# An antibody Fv against a bacterial DUF1330 domain-containing protein

The surface covered by this antibody Fv was a mostly helical face of a bacterial DUF1330 domain-containing protein, bordered by a partly acidic loop and two strand arginines. All structures and binding outcomes here came from computation, not experiment.

Target sequence: MSKAYWVVRVSVKDEQGYPEYLAAAGAAFKQFGAKFIVRGGKFDLMEGSARERNVVVEFKDRTTAFACYESPEYRAAKAIRQKYADADLIIIDGAAD

Starting design: VH: QVQLVQSGAEVKKPGSSVKVSCKASGGDDFLYALSWVRQAPGQGLEWMGWINTEDGKFNYAQKFQGRVIITADESSNTAYMELNSLKSEDTAVYYCAKRVWVLILPPGPLTITLKEIWGQGTMVTVSS VL: DIVLTQTPLSLPVSLGDQASISCRSSQSLLDSNGIIRLHWYLQKPGQSPKLLIYKVSNRQSGVPDRFSGSGSGTDFTLKISRVEAEDLGVYFCSQQTQSSTRTFGAGTKLELK

The two are predicted to dock like this:
């Protein structure tokens, strides 16, 4: 079974409110064994367009990645995120090993 | 449990620079929203600037533009404040402060609250 | 910059009194999300400031319920219903913008008569 990932691109509209989302989402991520692979690091725009904050979260498999997103804990965190940020979020399979 | 520990007191001459460190320990996720605040003897609090330790985005108080450099080293959980071209009126205690979002777990409703942690302060004395 | 004006600068009390400290902002602190980031701190001699109240009226965990905050727009108040010896010190209000700029009031010294 390949790992699965959340790939999230974020524009933070409220720098003081966004950390509340991060704390709430952290609870959900811990519950589902999520691991940050990329966590808002500096980046260079080489082609096309990008949002200002980029995140990659690793899960053990696709079922777990979806379960985290659909969990009551993450749904509560998402409501906070949507108040303070705009985001593009996909769940994608890792490359086969 | 989260603590901010600052470097020791310093005595500096006018025109020189100082770099104060602030090391975070004892918790998860200190990567967001660290501020530096100073207090001259017998005076009030003066905000100097803020950094997002994840991406290095920062904002400085206008008074310190061009003299202050705030940086962070995520790998060591340490933030730094460097103040250049020191003057006698820069004599102050320098504090770092960081927001910590605390999750309140059952038996009550899951809630998130803000806690703000301050370092112990670093006395910087600027004298001839 | 947003200026915060605290009154009074010195507030002599007897233990058990009610105390009230005012903070006035040079402009409205209501942001585009309907949030007011007005905070209150207590600093005791030789100590770092400690957060008491955040976002106008929310007590930080461990702060006694005798402390309350209120206000809107430009006018804010911190009240202590029954002053205890541990409450003595200097109180600061502070504001923070969405872009993280922060300013402080000059402080109010709560002291025994």
């Amino acid at each position: 079974m390949s790992k699965a990932y959340w790939v999230v691109r974020v524009s933070v509209k409220d720098e003081q409110g966004y950390p509340e989302y991060l704390a709430a989402a952290g609870a959900a991520f811990k519950q589902f064994g999520a691991k940050f692979i990329v966590r808002g690091g500096k980046f260079d725009l080489m082609e096309g367009s990008a949002r200002e904050r980029n995140v990659v979260v690793e899960f053990k498999d696709r079922t777990t990645a979806f379960a985290c997103y659909e969990s009551p804990e993450y749904r509560a965190a998402k409501a906070i995120r949507q108040k303070y940020a705009d985001a593009d979020l996909i769940i994608i399979d890792g490359a086969a090993d | 449990q989260v603590q901010l520990v600052q470097s020791g007191a310093e005595v500096k001459k006018p025109g020189s620079s100082v770099k104060v460190s602030c090391k975070a320990s004892g918790g998860d996720d200190f990567l967001y929203a660290l501020s530096w605040v100073r207090q001259a003897p017998g005076q009030g609090l003066e905000w100097m600037g803020w950094i997002n330790t994840e991406d290095g985005k920062f904002n400085y108080a206008q008074k310190f533009q061009g003299r202050v450099i705030i940086t962070a080293d995520e790998s060591s959980n340490t933030a730094y404040m460097e103040l250049n071209s020191l003057k006698s009126e820069d004599t102050a205690v320098y504090y770092c402060a960081k927001r910590v979002w605390v999750l309140i777990l059952p038996p009550g409703p899951l809630t998130i609250t803000l806690k703000e942690i301050w370092g112990q302060g670093t006395m910087v004395t600027v004298s001839s | 910059d947003i200026v915060l004006t605290q009154t009074p600068l010195s507030l002599p009390v007897s233990l058990g009194d009610q105390a009230s400290i005012s903070c006035r902002s040079s402009q409205s602190l209501l942001d585009s999300n309907g949030i007011i980031r007005l905070h209150w701190y207590l600093q005791k001699p030789g100590q770092s400031p400690k957060l008491l109240i955040y976002k106008v009226s929310n007590r930080q965990s461990g702060v006694p319920d005798r402390f309350s905050g209120s206000g809107s727009g430009t006018d804010f108040t911190l009240k202590i219903s029954r002053v205890e010896a541990e409450d003595l010190g200097v109180y600061f209000c502070s504001q923070q913008t969405q872009s993280s700029t922060r300013t402080f009031g000059a402080g109010t010294k709560l002291e025994l008569k």

HC and LC mark the binder's heavy and light chains, and numbering runs sequentially along each chain.

1. The first variant changed HC tyrosine 32 to phenylalanine and LC glutamine 98 to tryptophan. The tyrosine, in CDR-H1, had hydrogen-bonded to target Glu15, and the glutamine, in CDR-L3, to target Asp14. Predicted affinity stood below that of the running best, still the starting design. No reliable pose emerged, but both edits removed hydrogen-bonding groups that may have suited this acidic loop.

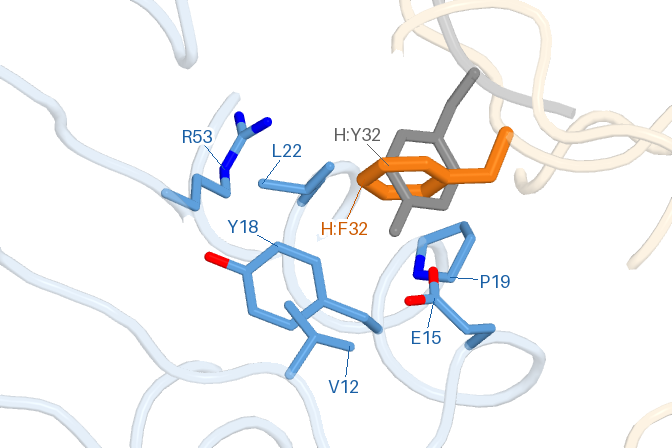
HC tyrosine 32 to phenylalanine near target Glu15, Pro19 and Leu22, with the old side chain gray, the new one orange and target residues blue. Only one of the repeated predictions is pictured each time, with dashes for its possible hydrogen bonds; the description keeps to bonds found in a majority of the models.

2. Next came HC tyrosine 32 to glycine and LC asparagine 33 to glycine. The tyrosine ring had rested against target Pro19 and Leu22, while the CDR-L1 asparagine bonded to target Asp14 and touched Tyr84. Affinity was predicted to diminish versus the running best. The pose was uncertain, though deleting two side chains plausibly left gaps.

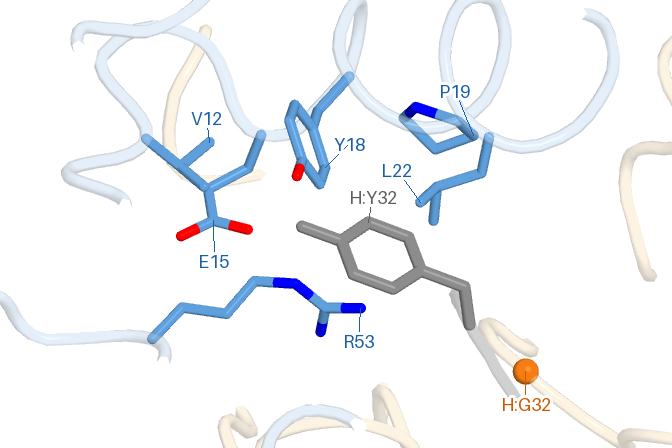
HC tyrosine 32 to glycine, with target Glu15, Pro19 and Leu22.

3. This variant took HC leucine 103 to tyrosine and LC asparagine 33 to aspartate, altering a CDR-H3 contact with target Ala27 and the bond to target Asp14. On this prediction, binding would be far weaker. Without a dependable pose, I could only suspect crowding by the ring or repulsion between aspartates.

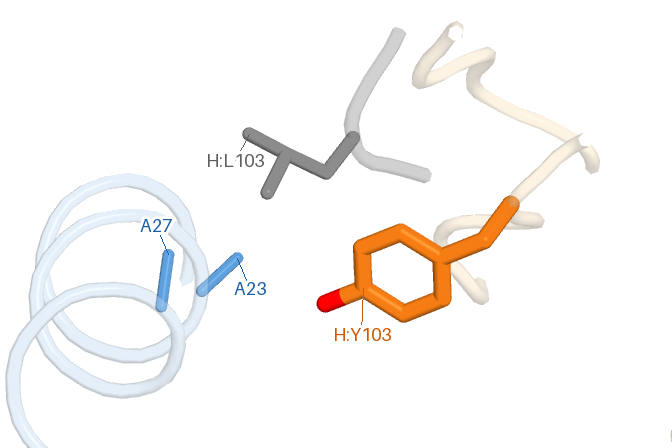
HC leucine 103 to tyrosine, laid onto the earlier design's pose, with target Ala23 and Ala27.

4. Here we had HC glycine 56 to arginine and HC tryptophan 101 to phenylalanine. The CDR-H2 glycine had made no steady contact, and the CDR-H3 tryptophan had covered target Pro19 and Glu20. With these edits introduced, binding was expected to improve, and this became the running best. Phenylalanine kept both contacts, arginine grazed target Gly40 and Lys42, and HC Leu110 reached target Ala76. The smaller ring may have let the loop settle, but neither edit was tested alone.

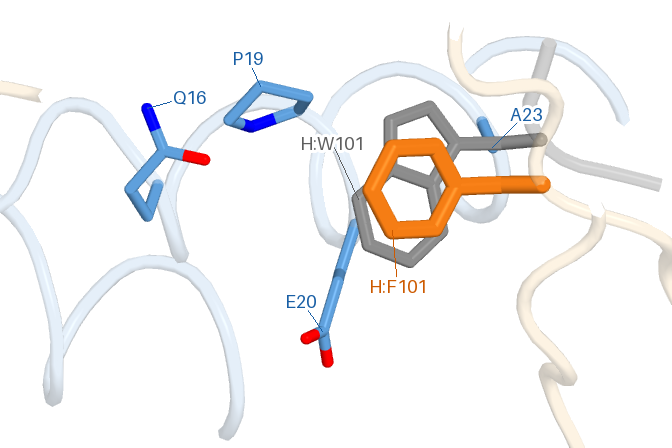
HC tryptophan 101 to phenylalanine, with target Pro19, Glu20 and Ala23.

5. Four edits came together: HC leucine 110 to glutamate, HC isoleucine 112 to valine, LC lysine 55 to threonine and LC glutamine 98 to glutamate. The old residues had, respectively, touched target Ala76, touched Glu20, salt-bridged Glu20 and bonded to Asp14. Following these edits, the modelled complex showed severely impaired binding. No trustworthy pose resulted; adding acids and removing a base probably suited this acidic region poorly.

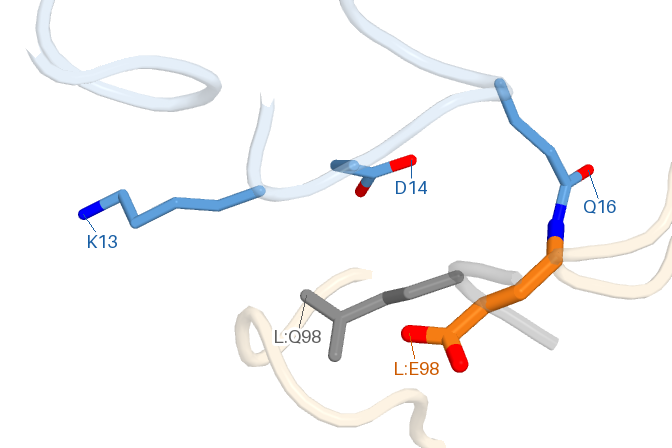
LC glutamine 98 to glutamate, with target Lys13, Asp14 and Gln16.

6. The sole edit was LC arginine 37 to asparagine, at a CDR-L1 residue that had salt-bridged target Asp14 and lain against Gln16. Predicted affinity stood far below that of the running best. The pose was unresolved, but asparagine was probably too short to serve both partners.

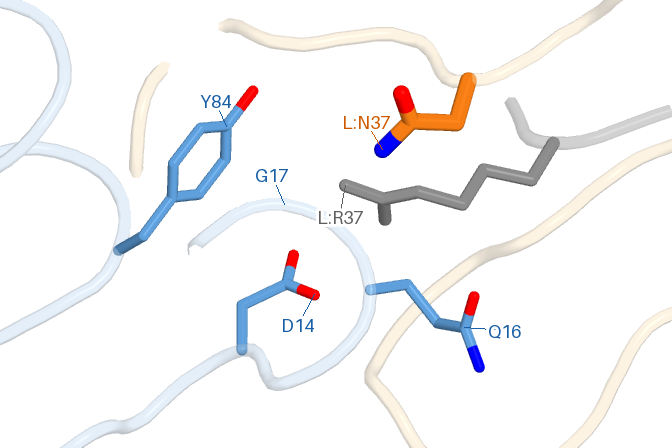
LC arginine 37 to asparagine, with target Asp14 and Gln16.

7. In CDR-L3, LC glutamine 98 went to tyrosine and LC serine 100 to tyrosine. The glutamine had bonded to target Asp14 and, backbone to backbone, Glu15; the serine had bonded to target Gln16. Computed affinity diminished versus the running best. LC Tyr100 bonded to target Glu15 and leaned on Gln16, but LC Tyr98 lost steady contact, which perhaps outweighed that gain.

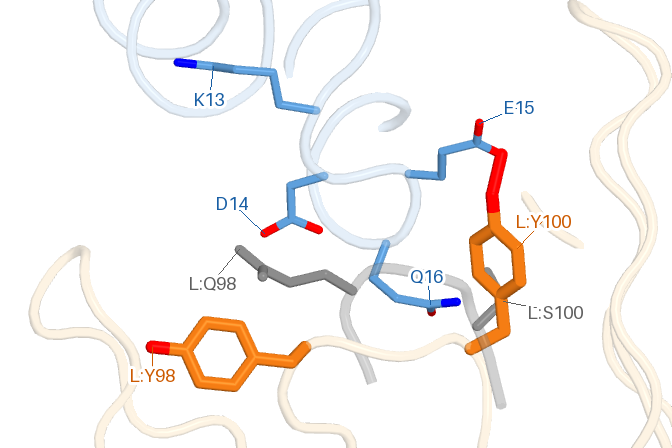
LC serine 100 to tyrosine and LC glutamine 98 to tyrosine, with target Asp14, Glu15 and Gln16.

8. Nearby, LC glutamine 96 went to valine, replacing a residue that had touched and hydrogen-bonded to target Gln16. On this prediction, binding would be stronger, and the variant became the running best. Valine kept the contact without the bond. A compact nonpolar group may have fitted with less cost in shedding water.

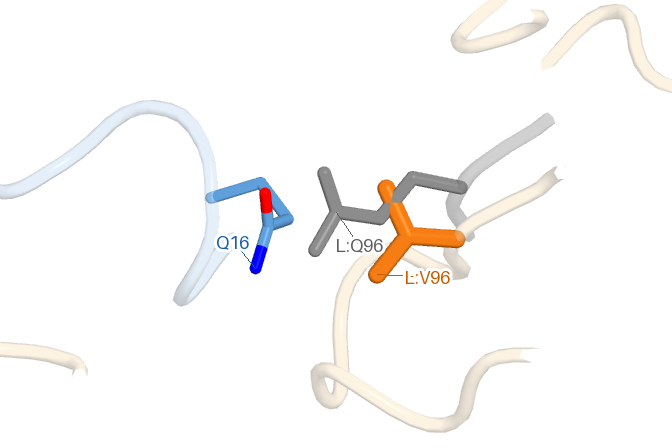
LC glutamine 96 to valine, with target Gln16.

9. This variant paired HC isoleucine 112 to leucine, beside target Glu20, with LC arginine 37 to alanine, at the contact with target Asp14 and Gln16. With both introduced, binding was expected to weaken sharply. Leucine still touched Glu20, whereas alanine lost Asp14 and only brushed Gln16, making it the likelier cause.

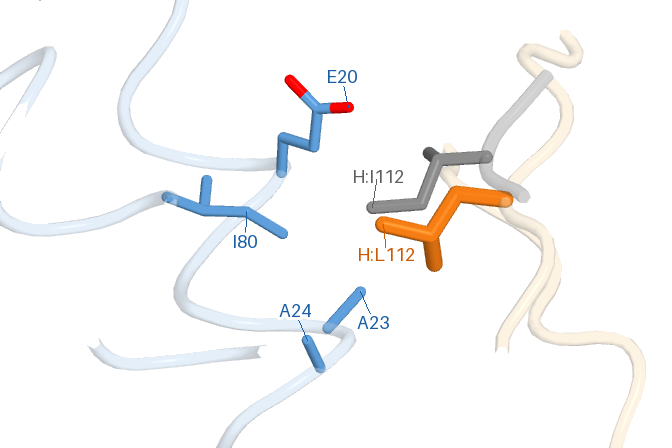
HC isoleucine 112 to leucine, with target Glu20, Ala23, Ala24 and Ile80.

10. The edits were HC aspartate 55 to tyrosine, HC arginine 99 to serine, HC leucine 105 to isoleucine and LC serine 100 to proline. The aspartate had sat near like-charged target Glu15, the leucine had skimmed target Ala27, and the arginine and serine had bonded to target Gln16. The modelled complex showed greatly impaired binding. Tyrosine met target Val12, Glu15 and Arg53, but isoleucine made no steady contact and both Gln16 bonds vanished. A new bond from LC Ser99 to Gln16 apparently could not compensate.

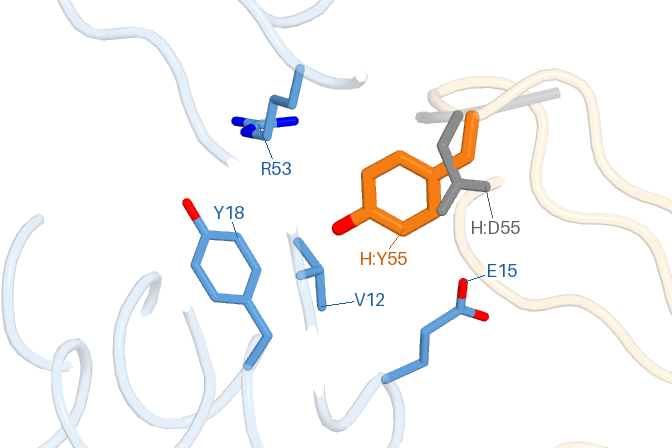
HC aspartate 55 to tyrosine, the old binder laid onto the new pose, with target Val12, Glu15, Tyr18 and Arg53.

11. Next were HC leucine 105 to isoleucine, HC isoleucine 112 to arginine, LC asparagine 33 to glycine and LC valine 96 to alanine. These positions had contacted target Ala27 (lightly), Glu20, Lys83 and Gln16, respectively. Predicted affinity stood far below that of the running best. With no credible pose, contacts could not explain the loss.

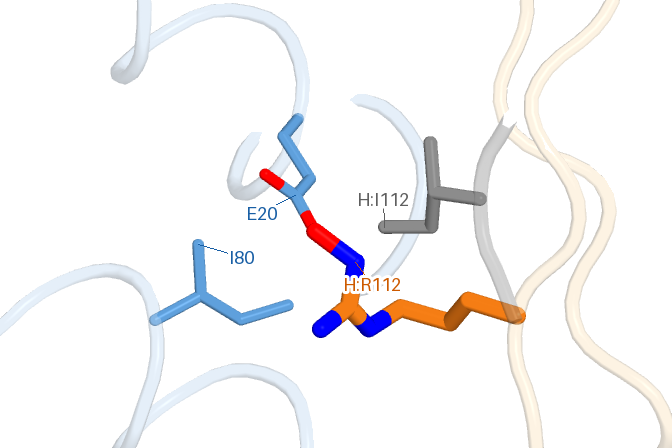
HC isoleucine 112 to arginine, with target Glu20 and Ile80.

12. This variant combined HC leucine 110 to phenylalanine with LC serine 100 to arginine, where the old residues had touched target Ala76 and bonded to Gln16. Computed affinity was much diminished versus the running best. Phenylalanine met target Glu73 instead, arginine bonded to the target's Glu15 backbone, and LC Lys55 lost its salt bridge with target Glu20. The added bulk may have shifted the interface.

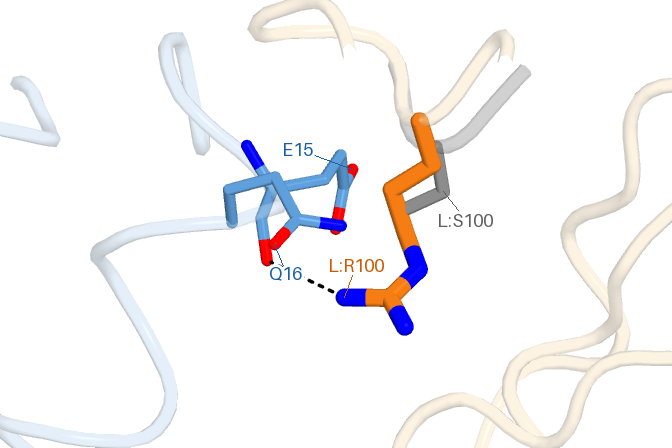
LC serine 100 to arginine, with target Glu15 and Gln16.

13. Here came HC aspartate 55 to proline, near target Glu15, and LC arginine 37 to lysine, at the contact with target Asp14 and Gln16. On this prediction, binding would be far weaker. Proline touched target Arg53. Lysine kept the salt bridge but lost Gln16, and LC Gln98 lost its bond to Asp14. Charge alone seemed insufficient, although proline might also have strained CDR-H2.

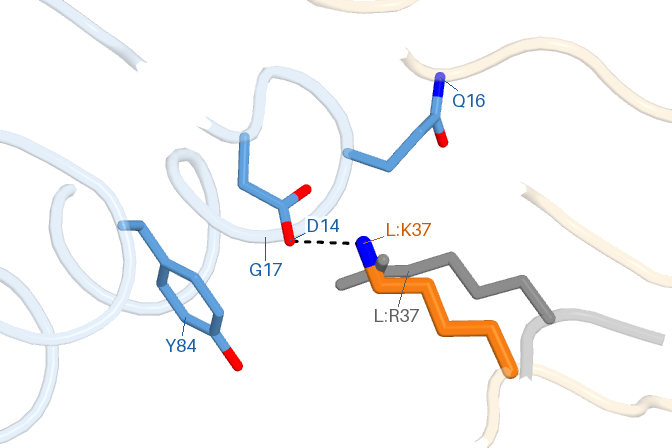
LC arginine 37 to lysine, with target Asp14 and Gln16.

14. All four edits were in the HC: alanine 33 to glutamine, threonine 53 to leucine, aspartate 55 to leucine and valine 102 to threonine. Only the aspartate had steadily approached the target, near Glu15. With these introduced, binding was expected to improve, giving a new running best. HC Gln33 reached target Pro19 and HC Leu55 nestled against target Val12 and Tyr18; the other two made no steady contact. Trading repulsion for hydrophobic packing plausibly helped, but was not isolated, and tyrosine and proline there had belonged to losing combinations.

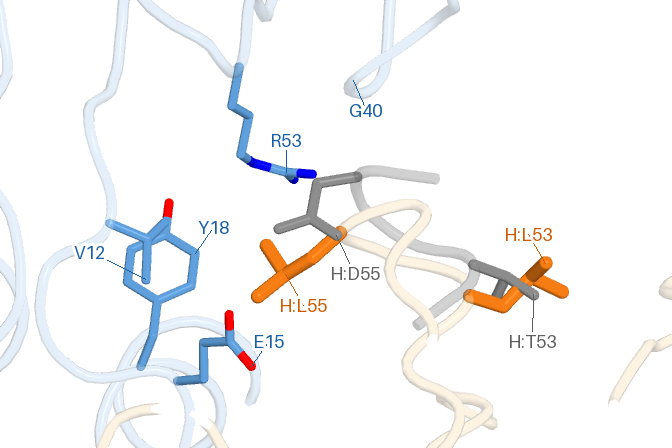
HC aspartate 55 to leucine and HC threonine 53 to leucine, with target Val12, Glu15, Tyr18 and Arg53.

15. LC asparagine 33 went to leucine, replacing a residue that had bonded to target Asp14 and touched Lys83. The modelled complex showed essentially unchanged binding, so the edit was not kept. Leucine lay against target Asp14 and Tyr84, perhaps making up in packing for the lost bond.

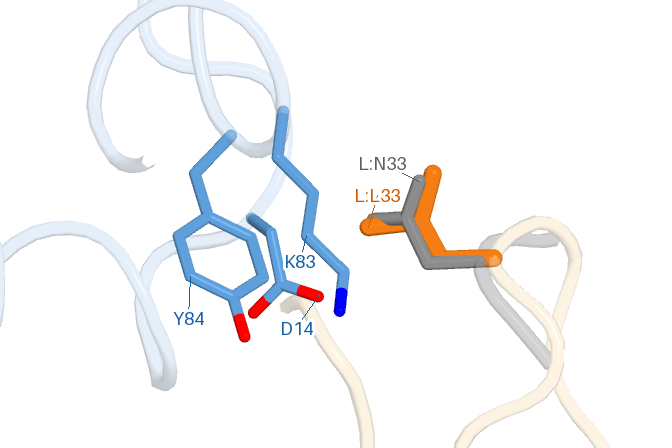
LC asparagine 33 to leucine, with target Asp14, Lys83 and Tyr84.

16. The edits were HC phenylalanine 101 to valine, LC asparagine 33 to aspartate, LC arginine 37 to proline and LC serine 99 to glycine. The ring had covered target Pro19, Glu20 and Ala23, the asparagine and arginine had held target Asp14, and the serine had grazed target Glu15. Predicted affinity stood far below that of the running best. Valine lost Pro19, proline and glycine made no steady contact, and aspartate faced Asp14. LC Gln98 also lost its bonds, suggesting that the grip on the acidic loop had unravelled.

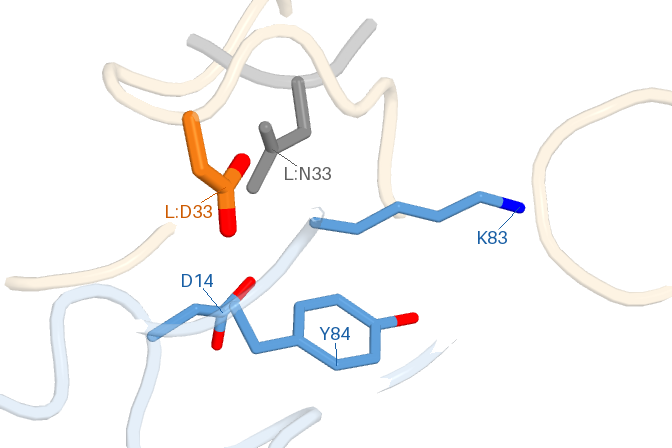
LC asparagine 33 to aspartate, with target Asp14, Lys83 and Tyr84.

17. HC isoleucine 112, against target Glu20, went to valine. Computed affinity was roughly retained, and the running best stayed. Valine kept the contact, so the extra carbon seemed dispensable.

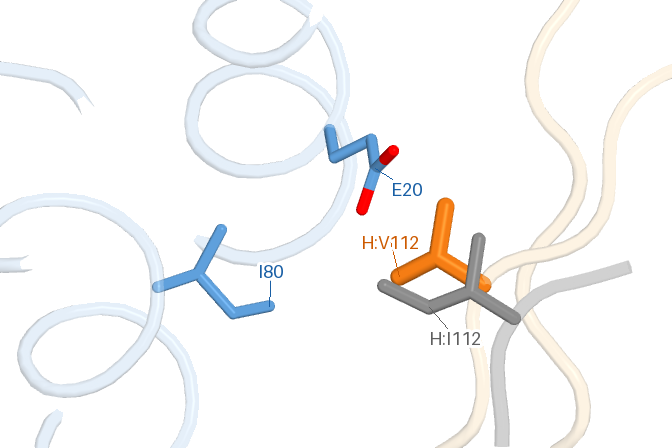
HC isoleucine 112 to valine, with target Glu20 and Ile80.

18. This variant carried HC isoleucine 104 to valine, HC proline 106 to isoleucine, LC asparagine 33 to leucine and LC arginine 37 to tyrosine. The isoleucine had lacked steady contact, the proline had touched target Pro72 and Glu73, and both LC residues had held target Asp14. On this prediction, binding would be about the same, so nothing was carried forward. Neither new HC residue made steady contact, while leucine again met target Asp14 and Tyr84. Tyrosine bonded to Asp14 and lay against target Gln16, suggesting that engaging both mattered more than charge.

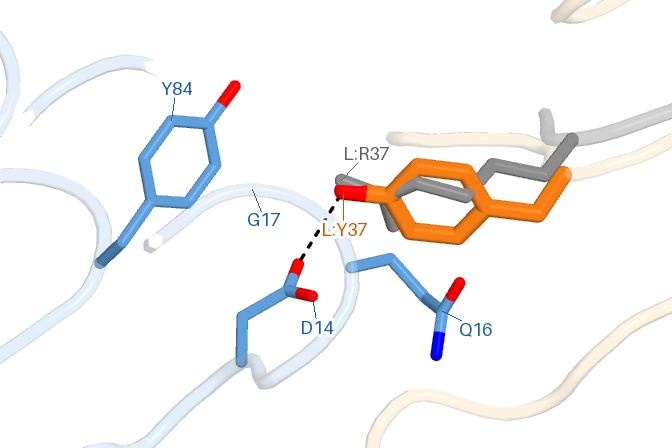
LC arginine 37 to tyrosine, with target Asp14 and Gln16.

The best design overall was variant 14, which also carried the edits of variants 4 and 8. It was predicted to bind far better than the start, with moderate confidence in its interface.

Final design: VH: QVQLVQSGAEVKKPGSSVKVSCKASGGDDFLYQLSWVRQAPGQGLEWMGWINLELRKFNYAQKFQGRVIITADESSNTAYMELNSLKSEDTAVYYCAKRVFTLILPPGPLTITLKEIWGQGTMVTVSS VL: DIVLTQTPLSLPVSLGDQASISCRSSQSLLDSNGIIRLHWYLQKPGQSPKLLIYKVSNRQSGVPDRFSGSGSGTDFTLKISRVEAEDLGVYFCSQVTQSSTRTFGAGTKLELK

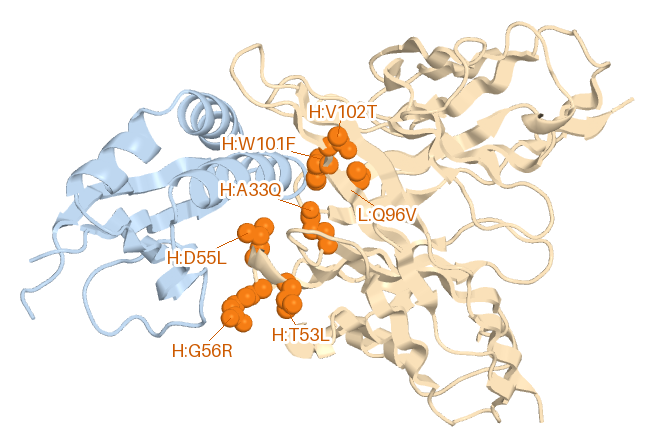
The final complex, target pale blue and binder pale orange, with side chains that differ from the start as orange spheres.

So what did this target want? The predictions favored a firm hold on its Asp14–Gln16 loop: a long side chain at LC 37 reaching both Asp14 and Gln16 (arginine, or possibly tyrosine), glutamine at LC 98, a small polar residue at LC 100, and compact valine at LC 96. LC 33 accepted asparagine or leucine.

Along the helices, the favored design placed phenylalanine at HC 101 over target Pro19, Glu20 and Ala23, with aliphatic residues at HC 103, 110 and 112. HC Leu55 covered target Val12 and Tyr18. Salt bridges, never tested singly, joined HC Glu54 to target Arg39 and Arg53, HC Lys57 to target Glu15, and LC Lys55 to target Glu20.

The predictions disfavored a short side chain at LC 37. More tentatively, since these edits came in combinations, they argued against new acids beside target Asp14, glycine at contacting positions, and bulky replacements at LC 98 and 100.